The target was a metal-sensing transcriptional repressor from Eggerthellaceae, possibly a single domain of it, and the binder was an antibody Fv. All structures and binding outcomes here were estimated by computation, and none was measured.

Target sequence: MTDPTPAAQACCGKQKDTPRSDELQADLTRRINRAIGQLGGVKAMIEDNRYCGDVLTQLAAVESAVHAISGIVLTNHFHTCVVEQIQAGNEEIVDEALALVKKFSR

Starting design: VH: DVQLQESGPSLVKPSQTLSLTCSVTGDIYTYSDWSWIRKFPGNRLEYMGYVNSSGLSIYNPSLKSRISITRDTSKNQYYLDLNSVTTEDTATYYCANHFGEYWGQGTLVTVSA VL: DIVLTQSPATLSVTPGNSVSLSCRASQSVNDFLHWYQQKSHESPRLLIKYASERESGIPSRFRGRGRGTRFRLSINSVETEDFGMYFCQQVFGILDTFGGGTKLEIK

The two are predicted to dock like this:
């Protein structure tokens, strides 16, 4: 790559080298918007001193929604950045990808 | 494009269990949340609940002891079971994605002796 | 639970005129409110999301506004294809509710 760049320069800098498709961006945005609305409802339940069991049920649904968003982001990372790095002969990306999978799965 | 199709009986007797299937086809990328909504005579809509990608189900409290929404990920099928039905459960039943963008055609279920 | 009250129940209009439909929430839902159209023998169609965002493919004569507890759907220059039922839906939290609907019919 560039001569002065540290060896830690990965394909996933501040911005993606391969932009997300319009369809994927829209999908992520609507999932995020839905999760924001769900959290708004949970906040209102907490402010109204609602039963903790009901609040926890709602929080579990939000956690699941966020987990699904993370899965979509990770899947796209494999299909774009990881593939590009492997095709460029940089198989070190596999170790980075495994680290991300472990973080997502914990 | 995503396509949804409800299937199941159109007539159910009081006290029985109403069971419906939503079959989803088309370009489904990820785990998605799928809802059941019903429309009563007189055009009132009721959100019944949904099942998320991890199998967690959230139900309308008015139905909580009678309703089960489940999924079979391998078949892309989602199920509604409503126990102990009465004539007041007569409605058109829709499955839809959680965001409201895709709906099935709806299936009329009549509860009658 | 959050109750949505739609008014009027029925709205008669001559094509070409403009109308406004009301949806009132029993507690604030911020801008987490959607509008649907349902014509006879069809499934509901998402028109407006998050109070004011038109869904892709929805004509610009449909306009939503509102925040908190009071929301309106405006239809400028009503066309014959616009007659049918209109529902609001709150998406504030995980258990959505719908309004009772407004029937838009030809005068």
């Amino acid at each position: 790559m560039t001569d002065p760049t540290p060896a830690a320069q990965a394909c996933c800098g501040k911005q993606k080298d391969t932009p997300r498709s319009d369809e994927l961006q829209a999908d992520l945005t609507r999932r995020i918007n839905r999760a924001i609305g769900q959290l708004g409802g949970v906040k209102a339940m907490i402010e109204d001193n609602r039963y903790c069991g009901d609040v926890l049920t709602q929080l579990a649904a939000v956690e699941s929604a966020v987990h699904a968003i993370s899965g979509i982001v990770l899947t796209n990372h494999f299909h774009t950045c990881v593939v590009e790095q492997i095709q460029a002969g940089n198989e070190e990306i596999v170790d980075e990808a495994l680290a991300l999978v472990k973080k997502f799965s914990r | 494009d995503v396509q949804l199709q409800e299937s199941g009986p159109s007539l159910v007797k009081p006290s029985q269990t109403l069971s419906l299937t939503c079959s989803v086809t088309g370009d489904i990328y990820t785990y998605s949340d799928w809802s059941w909504i019903r429309k009563f005579p007189g055009n009132r809509l009721e959100y019944m609940g949904y099942v998320n990608s991890s199998g967690l189900s959230i139900y309308n409290p008015s139905l909580k002891s009678r309703i089960s929404i489940t999924r079979d990920t391998s078949k892309n099928q989602y199920y509604l079971d409503l126990n102990s039905v009465t004539t007041e459960d007569t409605a058109t039943y829709y499955c839809a994605n959680h965001f409201g963008e895709y709906w099935g055609q709806g299936t009329l279920v009549t509860v009658s002796a | 639970d959050i109750v949505l009250t739609q008014s009027p129940a029925t709205l008669s209009v001559t094509p070409g005129n403009s109308v406004s439909l009301s949806c009132r929430a029993s507690q604030s839902v911020n801008d987490f409110l959607h509008w649907y159209q349902q014509k006879s023998h069809e499934s509901p169609r998402l028109l407006i999301k998050y109070a004011s965002e038109r869904e892709s493919g929805i004509p610009s004569r449909f306009r939503g506004r509102g925040r908190g507890t009071r929301f309106r759907l405006s239809i400028n220059s009503v066309e014959t294809e616009d007659f049918g039922m209109y529902f609001c839906q709150q998406v504030f939290g995980i258990l959505d509710t719908f309004g009772g609907g407004t029937k838009l019919e030809i005068k």

Residues are numbered sequentially along each chain. The starting design, which served as the first reference, sat across a largely helical surface. Heavy-chain His98, Phe99 and Glu101 in CDR-H3 lay against target Arg30, Arg31 and Arg34, and light-chain Asp96 formed a salt bridge with that last arginine. Light-chain CDR-L1 and CDR-L3 covered the region around target Gly37, while heavy-chain CDR-H2 reached target Ala60, Ala61 and Ser64.

## Variant 1: position 99

Heavy-chain F99Y left predicted binding about the same. Like phenylalanine, tyrosine packed against target Arg30, Arg31 and Arg34, and its hydroxyl found no evident partner. Nearby, heavy-chain Ser32 replaced the Tyr31 backbone in hydrogen bonding to target Arg31. The reference kept Phe99.

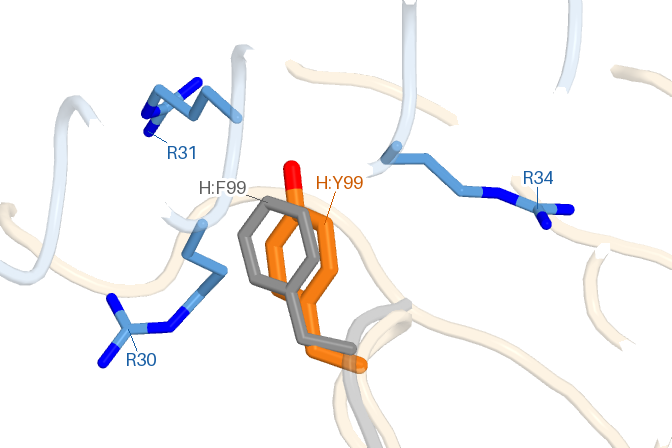
Heavy-chain F99Y beside target Arg30, Arg31 and Arg34, with the old side chain gray, the new one orange and target residues blue. These views use one predicted model apiece and draw its polar contacts as dashes; the text goes by what most predictions agree on, which may be fewer bonds.

## Variant 2: position 99

The calculation disfavored heavy-chain F99W. No reliable pose emerged, so tryptophan's contacts were unknown. Its fused rings may have fitted poorly among the target arginines that accommodated phenylalanine and tyrosine.

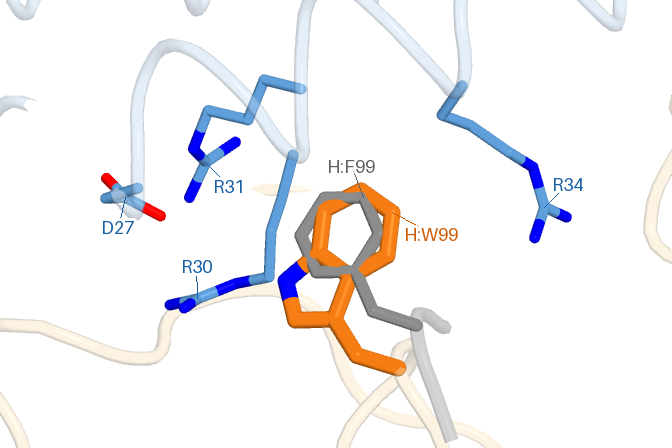
Heavy-chain F99W with target Asp27, Arg30, Arg31 and Arg34.

## Variant 3: positions 54, 93 and 96

Heavy-chain S54F with light-chain G93D/D96Y was predicted to weaken binding, and the complex could not be placed with confidence. The mutations removed the hydroxyl that bonded to target Ser64 and the carboxylate paired with target Arg34. They also added a side chain where the glycine backbone had bonded to that of target Gly37. Any of these could have contributed.

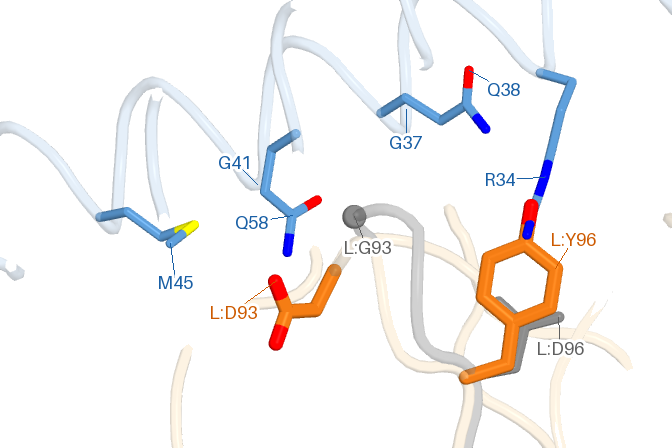
Light-chain G93D/D96Y, laid onto the reference pose, near target Arg34, Gly37, Gln38 and Gly41.

## Variant 4: position 99

Heavy-chain F99L was disfavored by the calculation and gave no dependable pose. Flat rings can lie along arginine side chains in a way that branched leucine cannot. Together with the tyrosine and tryptophan results, this suggested that the starting interface suited a single aromatic ring here.

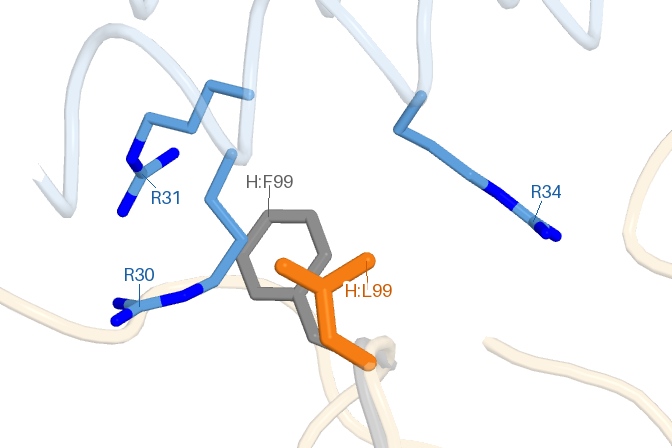
Heavy-chain F99L among target Arg30, Arg31 and Arg34.

## Variant 5: positions 99, 101 and 32

Combining heavy-chain F99Y/E101Y with light-chain F32R weakened predicted binding and left the pose uncertain. F99Y had been neutral alone, pointing to the other mutations or the combination. Removing the carboxylate paired with target Arg30 while adding an arginine may have made the binder too positive for this arginine-rich patch.

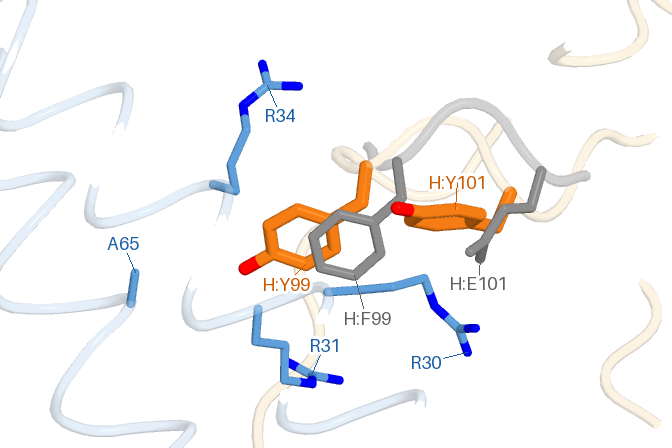
Heavy-chain F99Y/E101Y with target Arg30, Arg31, Arg34 and Ala65.

## Variant 6: positions 56, 101 and 32

Heavy-chain L56I/E101D with light-chain F32H was predicted to strengthen binding. Light-chain Phe32 had packed on target Ile36 and Gly37, whereas histidine, whose ring can hydrogen bond, engaged the backbone of target Arg30 and lay against Asn33 and Arg34. Heavy-chain Ile56 kept leucine's contacts with target Ala60 and Ala61. The shorter heavy-chain Asp101 lost the salt bridge to target Arg30 and made no stable contact.

Histidine's new bond was a plausible source of the gain, but none of the mutations was tested alone. All three entered the reference.

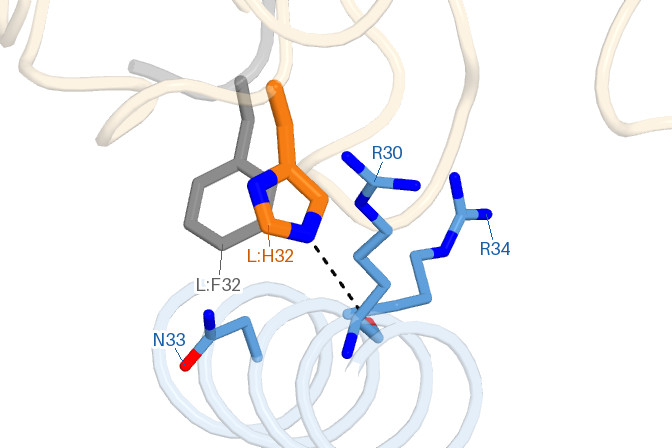
Light-chain F32H beside target Arg30, Asn33 and Arg34, with the previous binder laid onto the new pose.

## Variant 7: position 92

Light-chain F92M was predicted to weaken binding greatly, and no trustworthy pose was found. Phe92 in CDR-L3 had rested on target Gly37. Glycine leaves the helix backbone exposed, and a rigid, flat ring probably covered that surface better than flexible methionine.

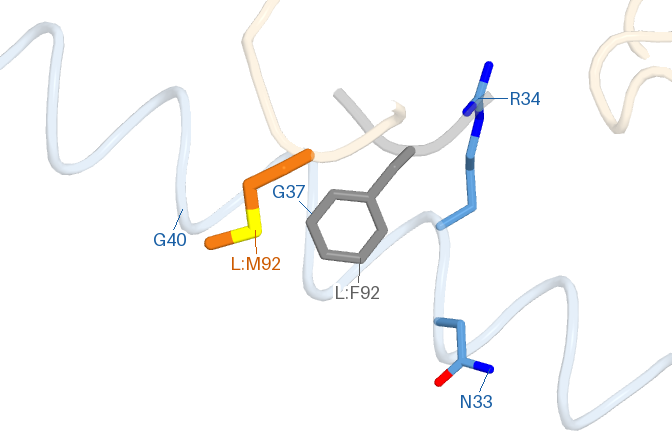
Light-chain F92M near target Asn33, Arg34, Gly37 and Gly40.

## Variant 8: position 56

The calculation strongly disfavored heavy-chain I56K, leaving the binding mode unresolved. Leucine and isoleucine had both packed on target Ala60 and Ala61. Lysine likely brought a charge against methyl groups that could not compensate for its lost hydration.

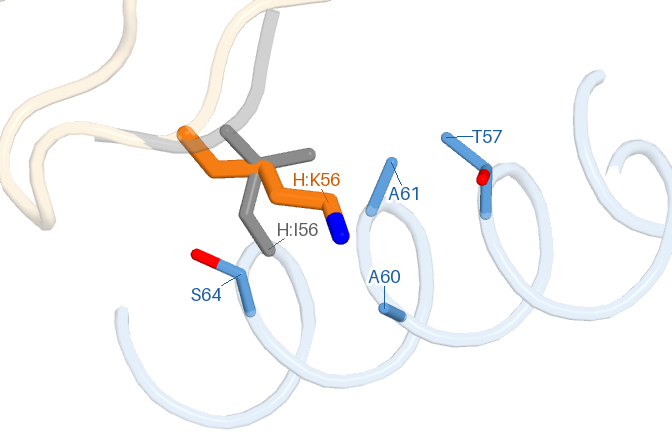
Heavy-chain I56K, laid onto the reference pose, near target Thr57, Ala60, Ala61 and Ser64.

## Variant 9: position 54

Heavy-chain S54D was favored by the calculation and joined the reference. Aspartate kept serine's hydrogen bond to target Ser64, so the contacts alone did not explain the gain. A carboxylate may have been a better acceptor, or better matched to the target's positive charges.

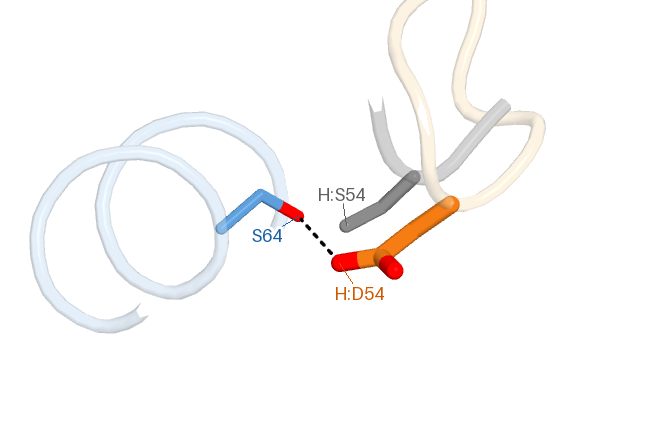
Heavy-chain S54D beside target Ser64.

## Variant 10: position 57

With heavy-chain S57R, predicted binding weakened. Both serine and arginine only grazed target Thr57, but the pose shifted. Heavy-chain Tyr50 gained a hydrogen bond to target Gln38, while light-chain His32 lost its hold on target Arg30, Asn33 and Arg34. The cost appeared indirect, and Ser57 stayed.

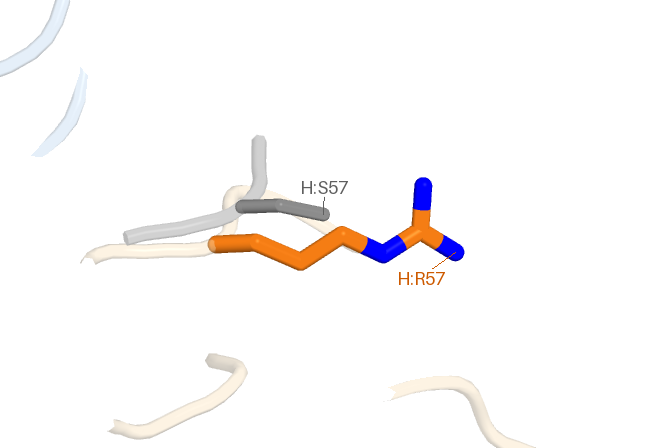
Heavy-chain S57R, with no target residue close enough to be drawn.

## Variant 11: position 53

Heavy-chain S53Y was predicted to strengthen binding. Serine had made no lasting contact, whereas tyrosine packed on target Ser64 and Ala68 and hydrogen bonded to their backbone. Its length and polar tip seemed to suit a helix face whose small side chains left the backbone accessible. Heavy-chain Asp54 also gained a salt bridge to target Arg106, and light-chain Ile94 packed on target Gln38. This variant became the reference.

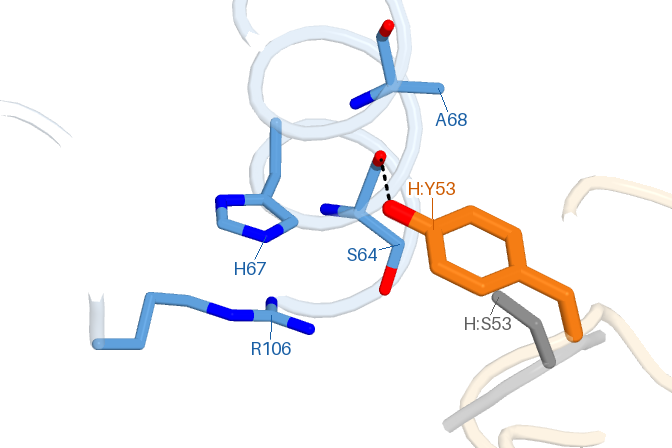
Heavy-chain S53Y with target Ser64, His67, Ala68 and Arg106.

## Variant 12: positions 31, 52 and 93

Heavy-chain Y31W/N52E with light-chain G93N was strongly disfavored and could not be posed reliably. In the reference, heavy-chain Tyr31 packed on target Ala68 and Ile72, heavy-chain Asn52 bonded to target Ser64, and the light-chain Gly93 backbone bonded to target Arg34. Every replacement was larger, making crowding plausible, though their effects could not be separated.

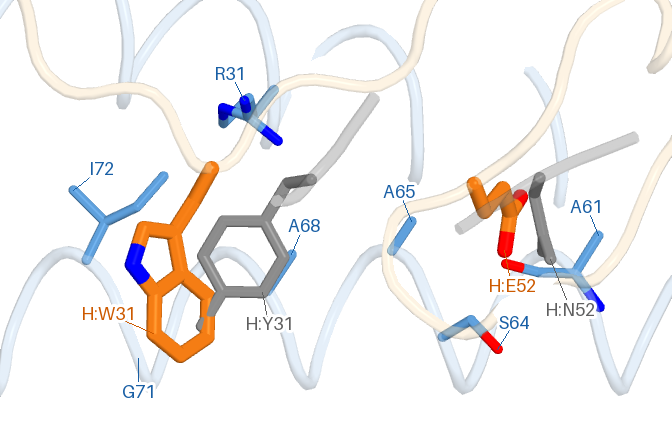
Heavy-chain Y31W/N52E near target Arg31, Ser64, Ala68 and Ile72.

## Variant 13: position 58

The calculation disfavored heavy-chain I58Y. Isoleucine had packed on target Gln58 and Ala61, while tyrosine lay on target Thr57 and Ala61 in a shifted pose. Heavy-chain Asp101 gained a salt bridge to target Arg30, but heavy-chain Asn52 lost its bond to target Ser64 and Asp54 its salt bridge to target Arg106. The larger ring apparently displaced CDR-H2.

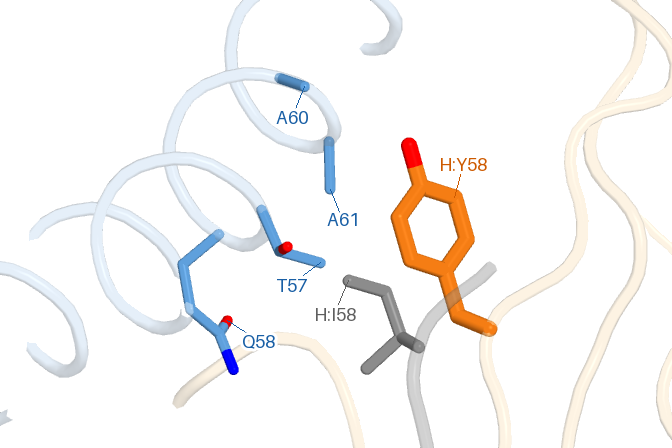
Heavy-chain I58Y against target Thr57, Gln58, Ala60 and Ala61.

## Variant 14: positions 29, 52 and 91

Predicted binding weakened sharply with heavy-chain Y29Q/N52L and light-chain V91E. Heavy-chain position 29 stayed peripheral. Light-chain Glu91 formed a salt bridge to target Arg34, which the valine backbone had bonded. Heavy-chain Leu52 packed on target Ala61 but could not supply asparagine's bond to target Ser64.

Heavy-chain Tyr53 also lost its bond to target Ala68, and Asp54 its pairing with target Arg106. These CDR-H2 losses may have outweighed the new salt bridge, although no mutation was isolated.

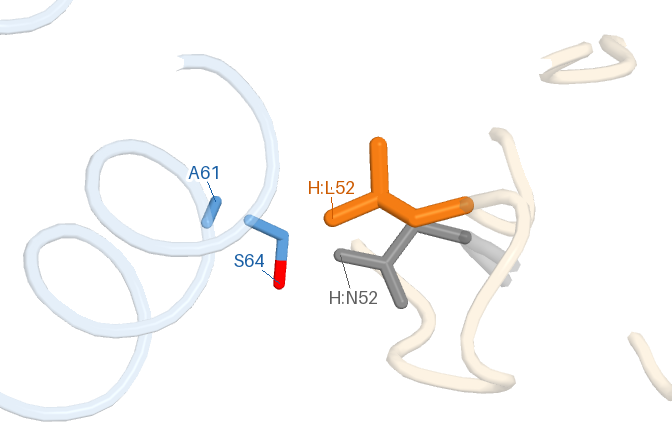
Heavy-chain N52L beside target Ala61 and Ser64.

## Variant 15: position 99

Heavy-chain F99Y, applied to the updated reference, was again roughly neutral in the calculation. Either ring now only brushed target Arg31, suggesting that the position had become peripheral. Light-chain Asp96 regained its salt bridge to target Arg34 without clear benefit, and Phe99 remained.

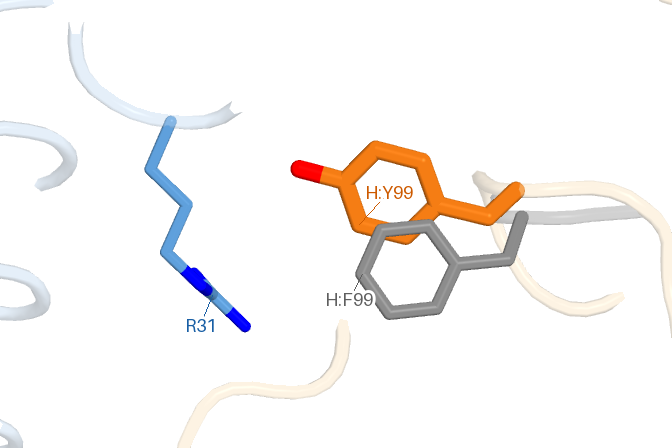
Heavy-chain F99Y near target Arg31.

## Variant 16: position 98

Heavy-chain H98Y made little difference to predicted binding. Tyrosine packed on target Arg34, which histidine had scarcely reached, and heavy-chain Phe99 packed on target Arg30. However, light-chain His32 and Glu53 lost their hydrogen bond and salt bridge, respectively, to that Arg30. Gains and losses seemed to cancel, and the reference kept His98.

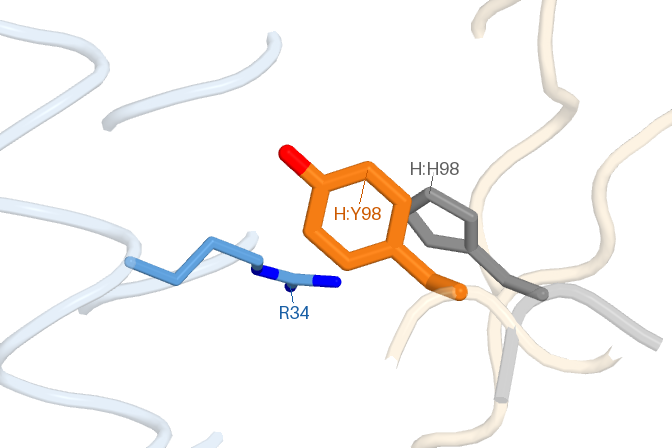
Heavy-chain H98Y beside target Arg34.

## Variant 17: position 94

Light-chain I94F was predicted to weaken binding. Isoleucine had nestled among target Gln38, Gly41, Met45 and Gln58, but phenylalanine retained only the glutamine contacts. The branched side chain probably fitted this hollow better than a flat ring. A restored salt bridge from light-chain Asp96 to target Arg34 did not compensate.

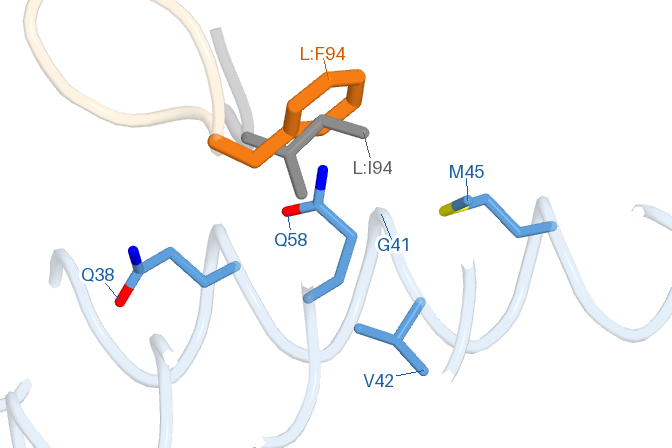
Light-chain I94F among target Gln38, Gly41, Val42, Met45 and Gln58.

## The resulting design

The best design was variant 11, carrying heavy-chain S53Y/S54D/L56I/E101D and light-chain F32H. It was predicted to bind much more strongly than the start, with moderate confidence in the modelled interface.

Final design: VH: DVQLQESGPSLVKPSQTLSLTCSVTGDIYTYSDWSWIRKFPGNRLEYMGYVNYDGISIYNPSLKSRISITRDTSKNQYYLDLNSVTTEDTATYYCANHFGDYWGQGTLVTVSA VL: DIVLTQSPATLSVTPGNSVSLSCRASQSVNDHLHWYQQKSHESPRLLIKYASERESGIPSRFRGRGRGTRFRLSINSVETEDFGMYFCQQVFGILDTFGGGTKLEIK

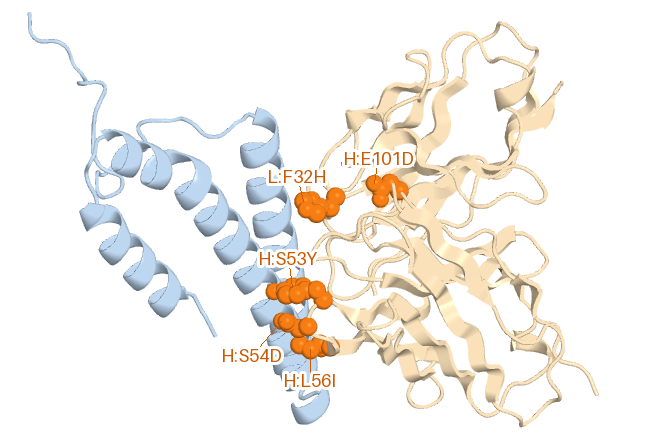
The final complex, with the target pale blue, the binder pale orange and side chains that differ from the start as orange spheres.

## What this target wants

Around target Ser64, the predictions favored hydrogen-bonding side chains in heavy-chain CDR-H2: Tyr53 reaching the helix backbone, Asp54 also pairing with target Arg106, and probably Asn52. Beside them, branched aliphatic residues at heavy-chain 56 and 58 suited the patch around target Ala61, while heavy-chain Tyr31 covered target Ala68 and Ile72.

In the light chain, the calculation preferred a flat ring at 92 over target Gly37 and isoleucine at 94 beside target Gly41 and Met45. His32 and Glu53 held target Arg30, and the Val91 and Gly93 backbones held target Arg34, although support for histidine came from a combined variant.

The predictions argued against positive charge at heavy-chain 56 or 57, aromatic bulk at heavy-chain 58 or light-chain 94, and tryptophan or leucine at heavy-chain 99. Extra contacts with target Arg30, Arg31 or Arg34 brought no predicted benefit when the CDR-H2 network was lost along the way.